Fitting a nanobody to a bacterial acyl carrier protein

How can a binder cover exposed greasy side chains while accommodating the charges around them? That is the problem at this site on a bacterial acyl carrier protein, where helices and loops place methionine, leucine, valine and tryptophan near acidic and basic groups. Burying nonpolar surface is generally favorable, but burying a charge without a partner is costly.

The target sequence: MIDPLEIETKLLDFLKREVFASAVVVTPETDLIASGFDSMSLVRVLLFIEQSYGFWIPEGEITVDALQNVRSLAATAARILNAR

The starting nanobody: EVQLVESGGGLVQPGGSLRLSCAASGRTFDDDDMGWFRQAPGKGRELVASINWNGDKTYYPDSVEGRFTISRDNAKRMVYLQMNSLRAEDTAVYYCAAWGIDEESVLSIYWGQGTQVTVSS

The two are predicted to dock like this:
């Protein structure tokens, strides 16, 4: 079983390194869209998850609610991974 | 639905150039972000370029920055990838993709069939 906190930590690190400018503070609760996260960045995150965990999140699971922040996205990914 | 057809792949020597084309048909092209992905044998797929719906934002990973250029022509419903200074490690199947958030607030992603690019001496 994969811990949602592990996914959360990896996503935060990826976003800080690759997606957001260094001045942008990103926490698990940070509103991603208000911080400049967009659909181009979303595809990069989905690829990161695929590379890290070997699965592509089904598009039906990628909702605005799942994308609110890193915590919600990590919880969504963990739920799908653990249900396999 | 969206249909995407890639073309322009082939065999090229290191240091050479290729231009890939992606023709889109079907639903609204003008509202979708577009990109090019590649997958080499035994490796995971990799995003190599993306461009937003109106063309004012682009993204490239470090591995291709300065060598690849994505562009789009919305009047012709085309997306292009200009690949310069090609290297053996650029050898892969290249896929065009289109994505956007629909009216149900859910991500939709559509993929083309892929075109082979081989960089070899």
């Amino acid at each position: 079983m994969i811990d949602p906190l592990e996914i959360e930590t990896k996503l935060l690190d990826f976003l800080k390194r690759e997606v957001f400018a260094s001045a942008v503070v990103v926490t698990p609760e940070t509103d991603l869209i208000a911080s400049g996260f967009d659909s181009m960045s979303l595809v990069r995150v989905l690829l990161f998850i695929e590379q890290s965990y070997g699965f592509w999140i089904p598009e039906g699971e990628i909702t605005v609610d799942a994308l609110q922040n890193v915590r919600s996205l990590a919880a969504t990914a963990a739920r799908i991974l653990n249900a396999r | 639905e969206v249909q995407l057809v890639e073309s322009g792949g082939g065999l090229v020597q290191p240091g050479g150039s290729l231009r890939l084309s992606c023709a889109a048909s079907g639903r609204t092209f003008d509202d979708d972000d577009m990109g090019w992905f590649r997958q080499a044998p035994g490796k995971g797929r990799e995003l190599v370029a993306s461009i937003n719906w109106n063309g004012d934002k682009t993204y490239y990973p470090d591995s291709v920055e300065g060598r690849f250029t994505i562009s789009r022509d919305n009047a012709k419903r085309m997306v292009y990838l200009q690949m310069n200074s090609l290297r053996a490690e650029d050898t892969a199947v290249y896929y065009c993709a289109a994505w956007g958030i629909d009216e149900e607030s859910v991500l939709s992603i559509y993929w083309g069939q892929g075109t082979q690019v081989t960089v070899s001496s």

All structures and binding effects here are computed estimates that only experiments could confirm. Numbering runs sequentially along each chain, with no antibody scheme. Each variant is built on and compared with the reference, the best design so far.

At the start, the nanobody's CDR1 and CDR2 loops face target D38, S39, M40 and R44. Its CDR3 loop reaches from target S39 to W56, I62 and V64, and its framework meets target V43, L47, E50 and W56.

What happens on changing T to M at position 58, in CDR2? Prediction: binding is about the same. Threonine only grazes target M40, and the longer methionine does likewise, apparently burying little more. The reference stays.

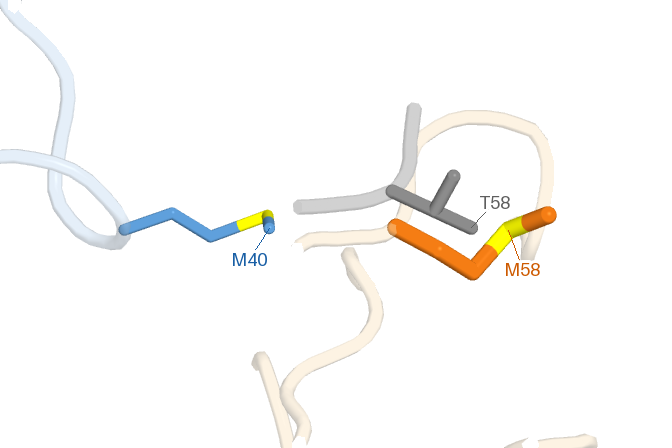
T to M at position 58 near target M40; in the close-ups, old side chains are gray, new ones orange and target residues blue. In every panel, a dashed line is a polar contact in that particular model; a bond that most other predictions lack is treated as absent in the text.

What about D to E at position 33, in CDR1, with I to L at position 51, in CDR2? Prediction: the variant ranks worse and is dropped. Binder D33 hydrogen-bonds to target S39 and rests against M40, which binder I51 only brushes. The variant has no reliable modelled pose, so its contacts are unknown. Glutamate's extra carbon might misplace the acid, but either change could be responsible.

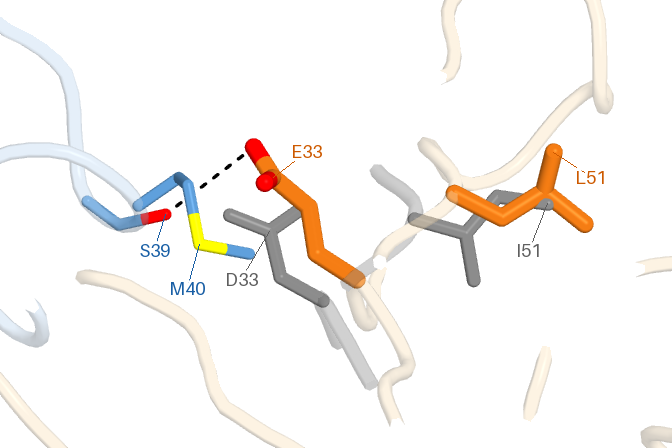
D to E at position 33 and I to L at position 51, with target S39 and M40.

How does I to W at position 109, in CDR3, fare? Prediction: it is expected to be a weaker binder. Isoleucine lies against target W56, while tryptophan also reaches V43 and E59. The added contacts do not explain the loss, though the bulky ring may fit awkwardly. Isoleucine stays.

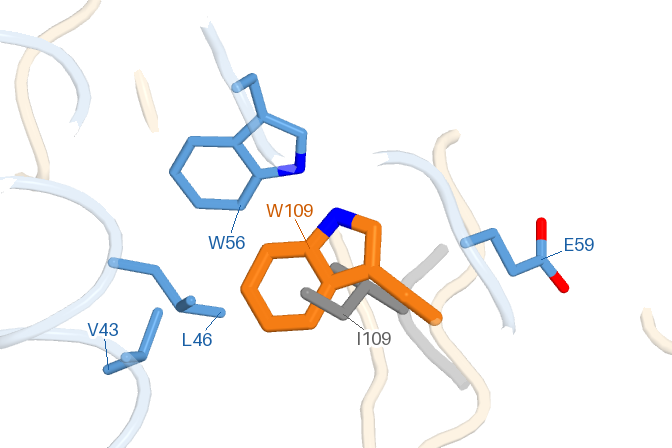
I to W at position 109, with target V43, L46, W56 and E59.

What does L to F at position 107, in CDR3, do? Prediction: it boosts binding. Leucine touches target L42 and I62, with a backbone hydrogen bond to I62. Phenylalanine lacks that bond here but extends the nonpolar contact to V43 and L46, probably filling this hydrophobic patch more completely. This variant becomes the reference.

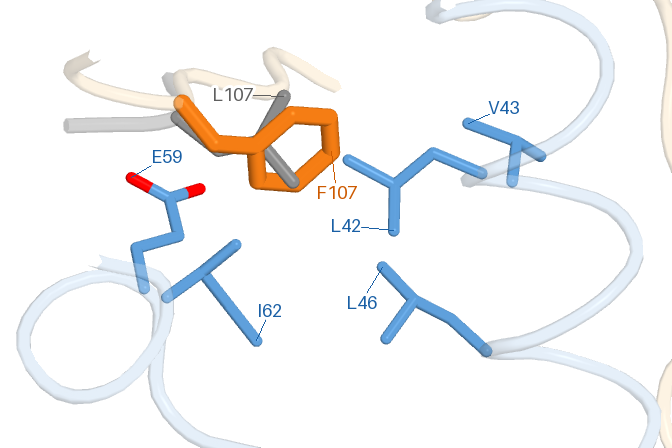
L to F at position 107, with target L42, V43, L46, E59 and I62.

Suppose S to I at position 50, in CDR2, accompanies F to L at position 107? Prediction: binding is far weaker. Isoleucine presses against target M40 and R44, where serine only skims M40, but leucine gives up target V43 and L46. Undoing the previous gain likely explains some of the loss, and crowding at position 50 may add to it. Neither change is kept.

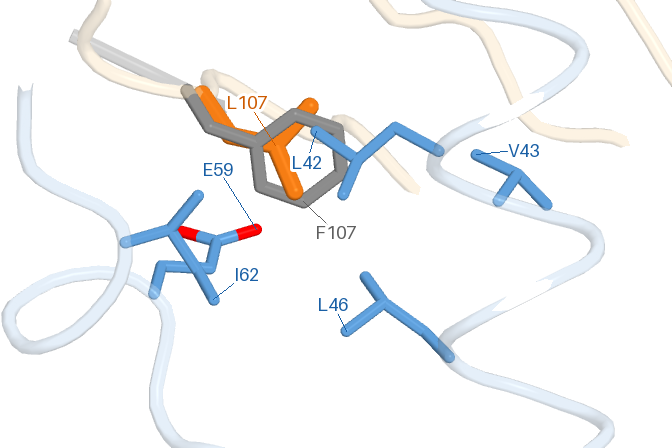
F to L at position 107, with target L42, V43, L46, E59 and I62.

What follows from K to W at position 57, in CDR2, with S to I at position 105, in CDR3? Prediction: the pair impairs binding and is discarded. Lysine forms a salt bridge with target D38 and lies along M40, whereas tryptophan finds no lasting contact. Position 105 touches target V64 either way. The lost charge pair is a plausible cause, though it is not tested alone.

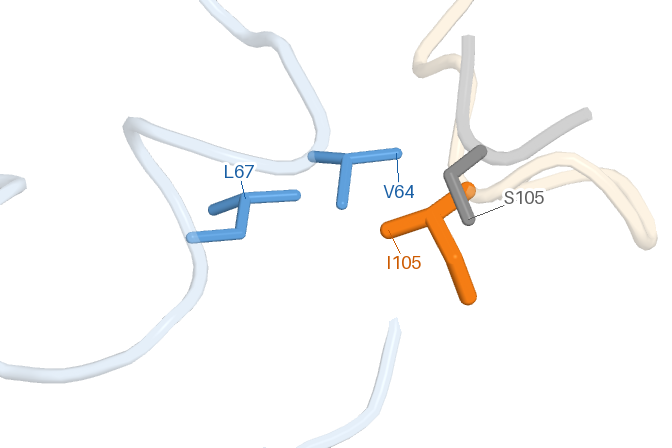
S to I at position 105, with target V64 and L67.

And K to I at position 57 with I to F at position 109? Prediction: this ranks far worse, so the reference holds. I57 cannot pair with target D38 and scarcely reaches M40. F109 keeps target W56 and adds V43, but loses the contact and backbone hydrogen bond that I109 makes with target E59 in the reference. Both changes remove a polar interaction, and either may contribute.

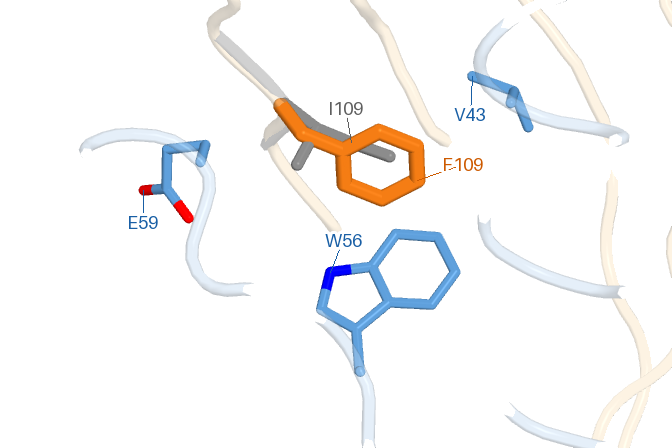
I to F at position 109, with target V43, W56 and E59.

What is the effect of Y to F at position 59, in CDR2? Prediction: binding is essentially unchanged. Both rings lie against target R44, suggesting that the tyrosine hydroxyl adds little in this setting. Tyrosine remains.

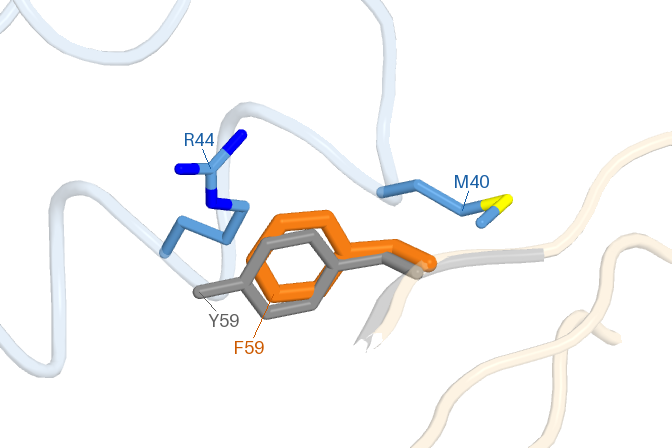
Y to F at position 59, with target M40 and R44.

How about W to L at position 99 with F to R at position 107, both in CDR3? Prediction: the variant is expected to be a far weaker binder and is set aside. L99 retains target S39 and V43 but loses M40 and tryptophan's hydrogen bond to the S39 backbone. R107 leaves the hydrophobic patch, which offers its charge no partner. Binder R45 also loses its salt bridge to target E50. Binder S108 gains a hydrogen bond to target E59, but the loss of both aromatic rings probably outweighs it.

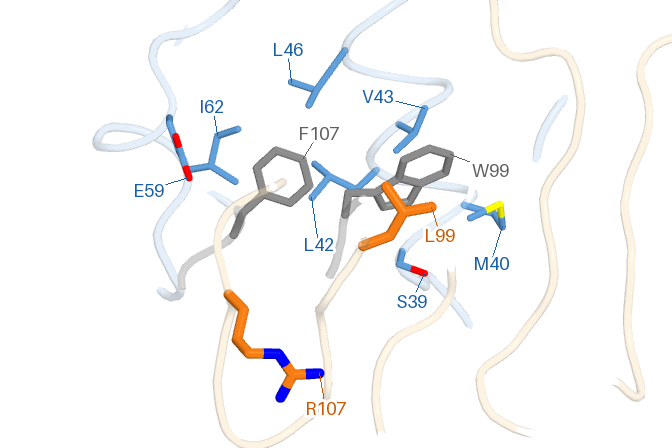
W to L at position 99 and F to R at position 107, with target S39, M40, L42, V43, L46, E59 and I62.

What comes of N to K at position 52, in CDR2, with I to S at position 109? Prediction: binding is weaker. Lysine makes fuller contact with target M40 than asparagine does. Serine adds a hydrogen bond to target E59 but abandons W56. An exposed hydrogen bond may be poor payment for lost nonpolar contact, although the lysine could also matter. Both are dropped.

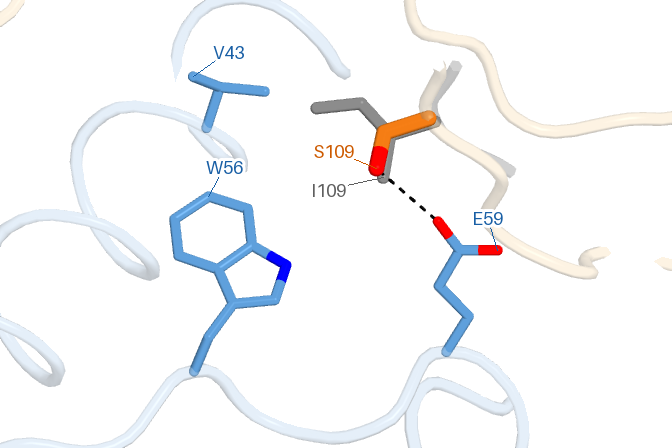
I to S at position 109, with target V43, W56 and E59.

Where does D to R at position 56, in CDR2, with V to T at position 106, in CDR3, lead? Prediction: the variant ranks better and becomes the reference. Position 56 has no persistent target contact before or after. Threonine, unlike valine, settles against target G60, and backbone hydrogen bonds appear from binder S105 to target V64 and from binder F107 to target G60 and I62. CDR3 may be better seated, or the charge reversal may suit this acidic target from a distance; the two effects are not separated.

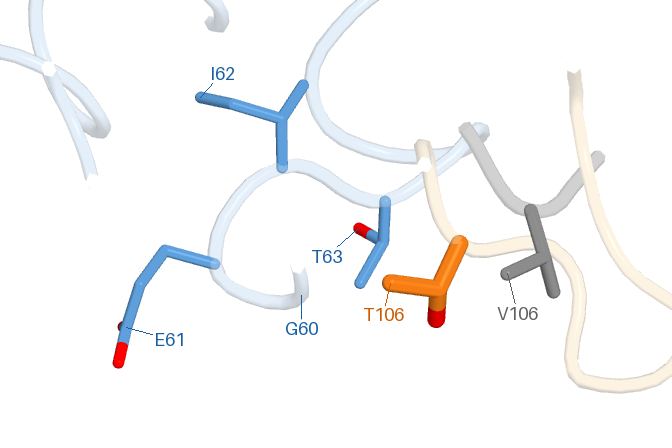
V to T at position 106, with target G60, E61, I62 and T63.

What about W to F at position 99 with I to F at position 101, also in CDR3? Prediction: together they improve binding. F99 loses the hydrogen bond to the target S39 backbone but still covers S39, M40 and V43. Where I101 touches only target V64, F101 also reaches S39, L42 and L67. That broader nonpolar coverage is a likely explanation, though neither change is tested alone. Both enter the reference.

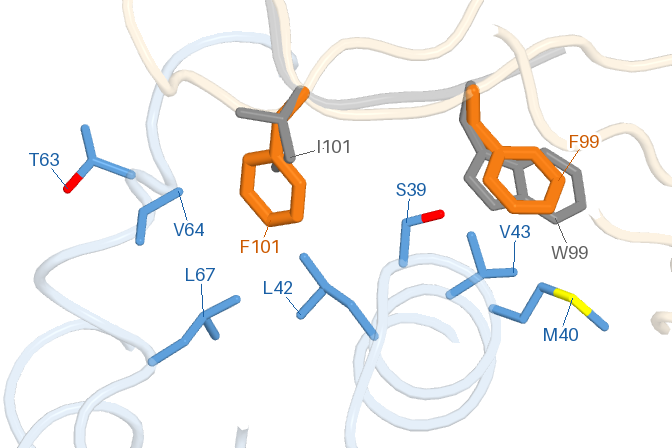
W to F at position 99 and I to F at position 101, with target S39, M40, L42, V43, T63, V64 and L67.

What does S to G at position 105 do? Prediction: it ranks about the same. Glycine loses serine's packing against target V64 but keeps the backbone hydrogen bond, so the main chain seems to matter more here than the side chain. Serine is retained.

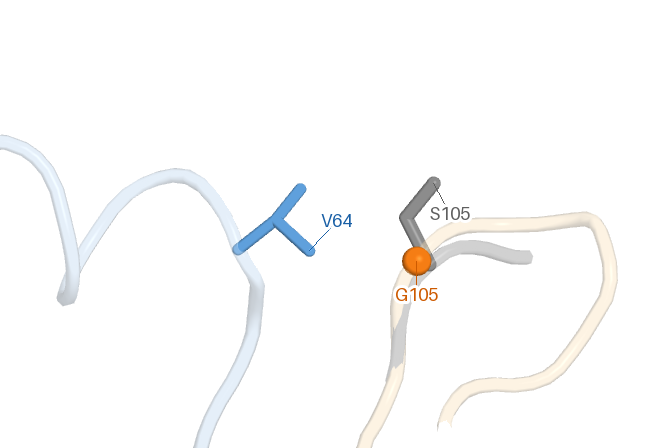
S to G at position 105, with target V64.

And D to N at position 31, in CDR1, with S to G at position 105? Prediction: binding holds level. Neither residue at position 31 engages the target steadily, so removing the charge breaks no visible interaction. Glycine again keeps the backbone bond to target V64. The reference stands.

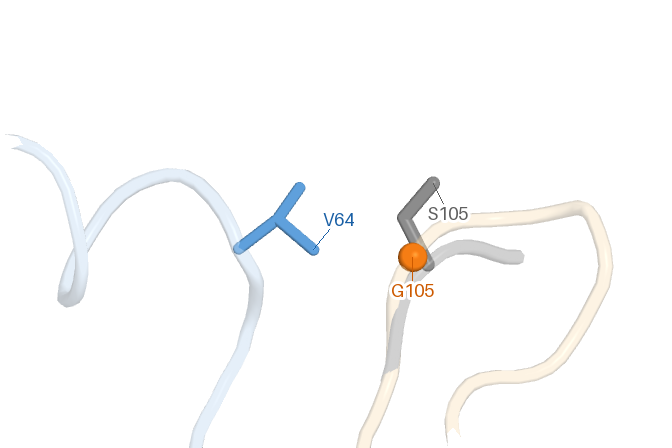
S to G at position 105, with target V64.

What if S to G at position 105 joins I to M at position 109? Prediction: there is no clear difference, and neither is adopted. G105 behaves as before. In this reference I109 only skims target V43, W56 and E59, and flexible methionine meets them more fully. However, binder W111 loses target W56 and binder L47 loses target R44, so gains and losses may cancel.

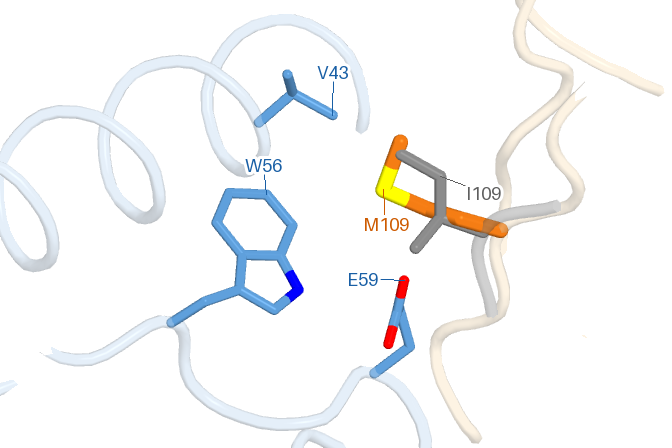
I to M at position 109, with target V43, W56 and E59.

How does M to A at position 34, in CDR1, fare with I to M at position 109? Prediction: binding is comparable, leaving the reference in place. Position 34 has no stable target contact with either residue. M109 again meets target V43, W56 and E59 while binder W111 loses W56, which suggests one contact is traded for another.

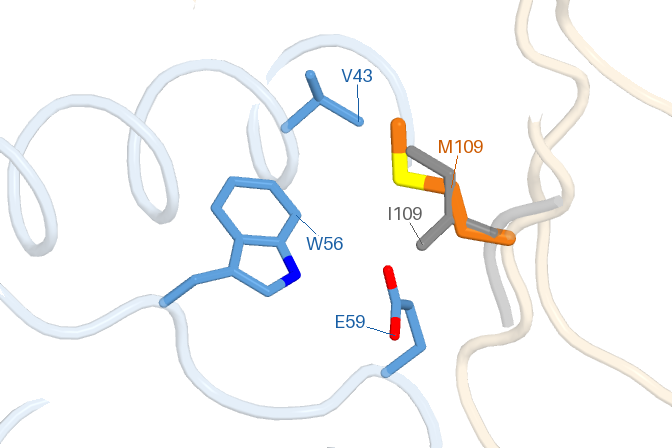
I to M at position 109, with target V43, W56 and E59.

What about S to G at position 105 with S to V at position 108, in CDR3? Prediction: the variant ranks level and is not kept. The backbone bond to target V64 survives, and valine, like serine, only brushes target E59. Binder S50 gains target M40 while binder W111 loses target W56, with no apparent net effect.

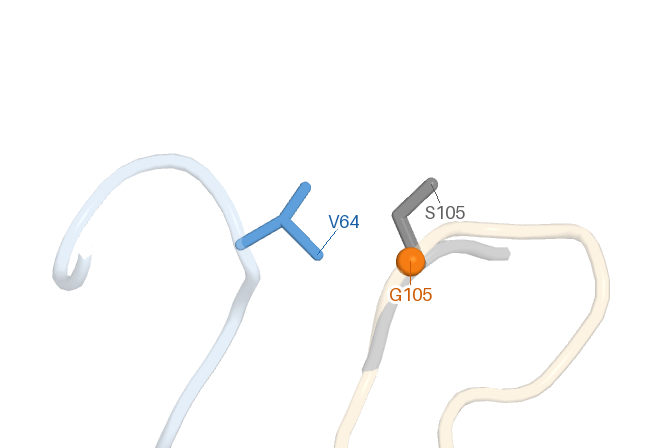
S to G at position 105, with target V64.

What happens with D to G at position 33 and Y to H at position 59? Prediction: the pair greatly diminishes binding and is dropped. Histidine preserves both the packing and the hydrogen bond that tyrosine makes with target R44 in this reference. Glycine loses the hydrogen bond to target S39 and the contact with M40, and several other contacts rearrange. Losing the aspartate is the likelier cause, but this remains an inference.

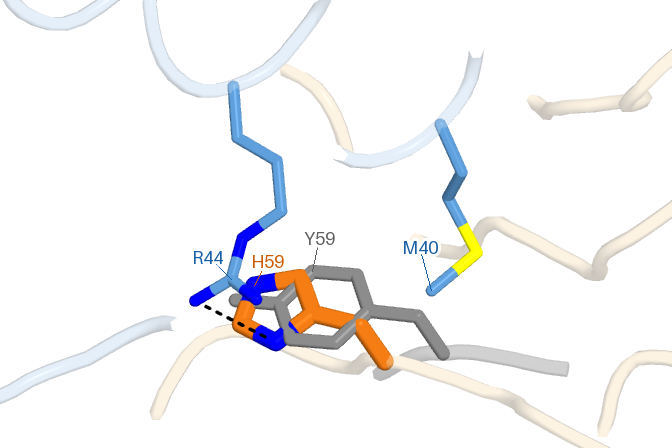
Y to H at position 59, with target M40 and R44.

What does S to V at position 108 do alone? Prediction: binding barely moves. Either side chain only grazes target E59, probably leaving valine little surface to bury. Serine stays.

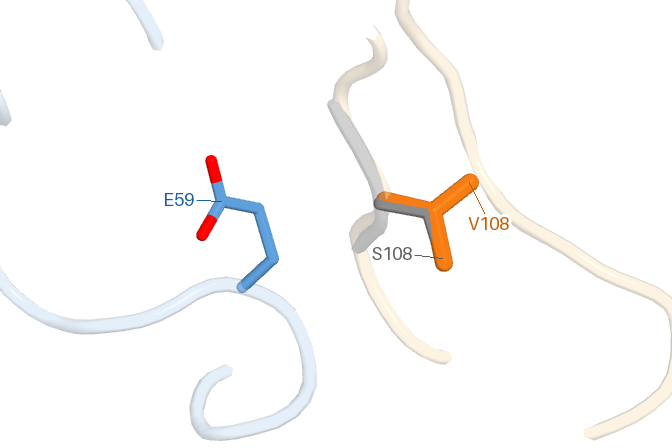
S to V at position 108, with target E59.

The overall best design carries D to R at position 56, W to F at 99, I to F at 101, V to T at 106 and L to F at 107. It is expected to be a far stronger binder than the start, and its interface is modelled with confidence.

Its sequence: EVQLVESGGGLVQPGGSLRLSCAASGRTFDDDDMGWFRQAPGKGRELVASINWNGRKTYYPDSVEGRFTISRDNAKRMVYLQMNSLRAEDTAVYYCAAFGFDEESTFSIYWGQGTQVTVSS

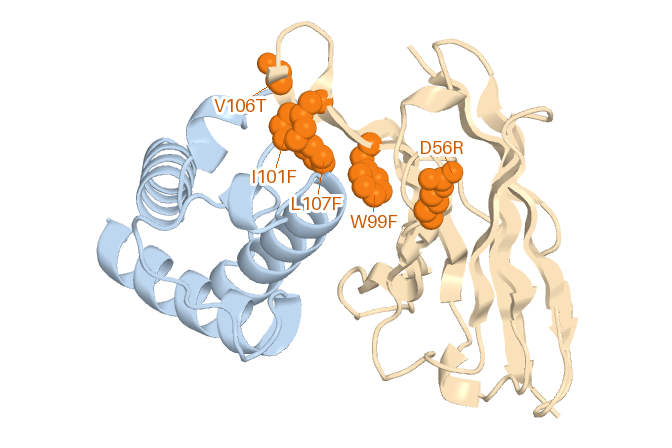
The whole final complex, with the target pale blue, the binder pale orange and side chains that differ from the start as orange spheres.

For this target, the predictions favor aromatic coverage of the hydrophobic face: binder F107 over target L42, V43, L46 and I62, F101 over target S39, L42, V64 and L67, and F99 over target S39, M40 and V43. Only F107's benefit is shown in isolation. They also favor a CDR3 backbone that hydrogen-bonds to target G60, I62 and V64, as seen once T106 and R56 arrive together.

Around that core, the favored design keeps the short acid D33 at target S39, the positive K57 at target D38, and a ring at position 59 against target R44. Framework residues complete the site, with F37 on target V43 and L47, R45 paired with target E50, and W111 on target W56. Position 109 suits an aliphatic or flexible nonpolar side chain, while small changes at 31, 58, 105 and 108 appear neutral.

The predictions discourage tryptophan at 109 and, less certainly because the changes come in pairs, phenylalanine or serine at 109, a smaller or charged residue at 107, and replacing D33 or K57. Extra contacts alone do not guarantee stronger predicted binding.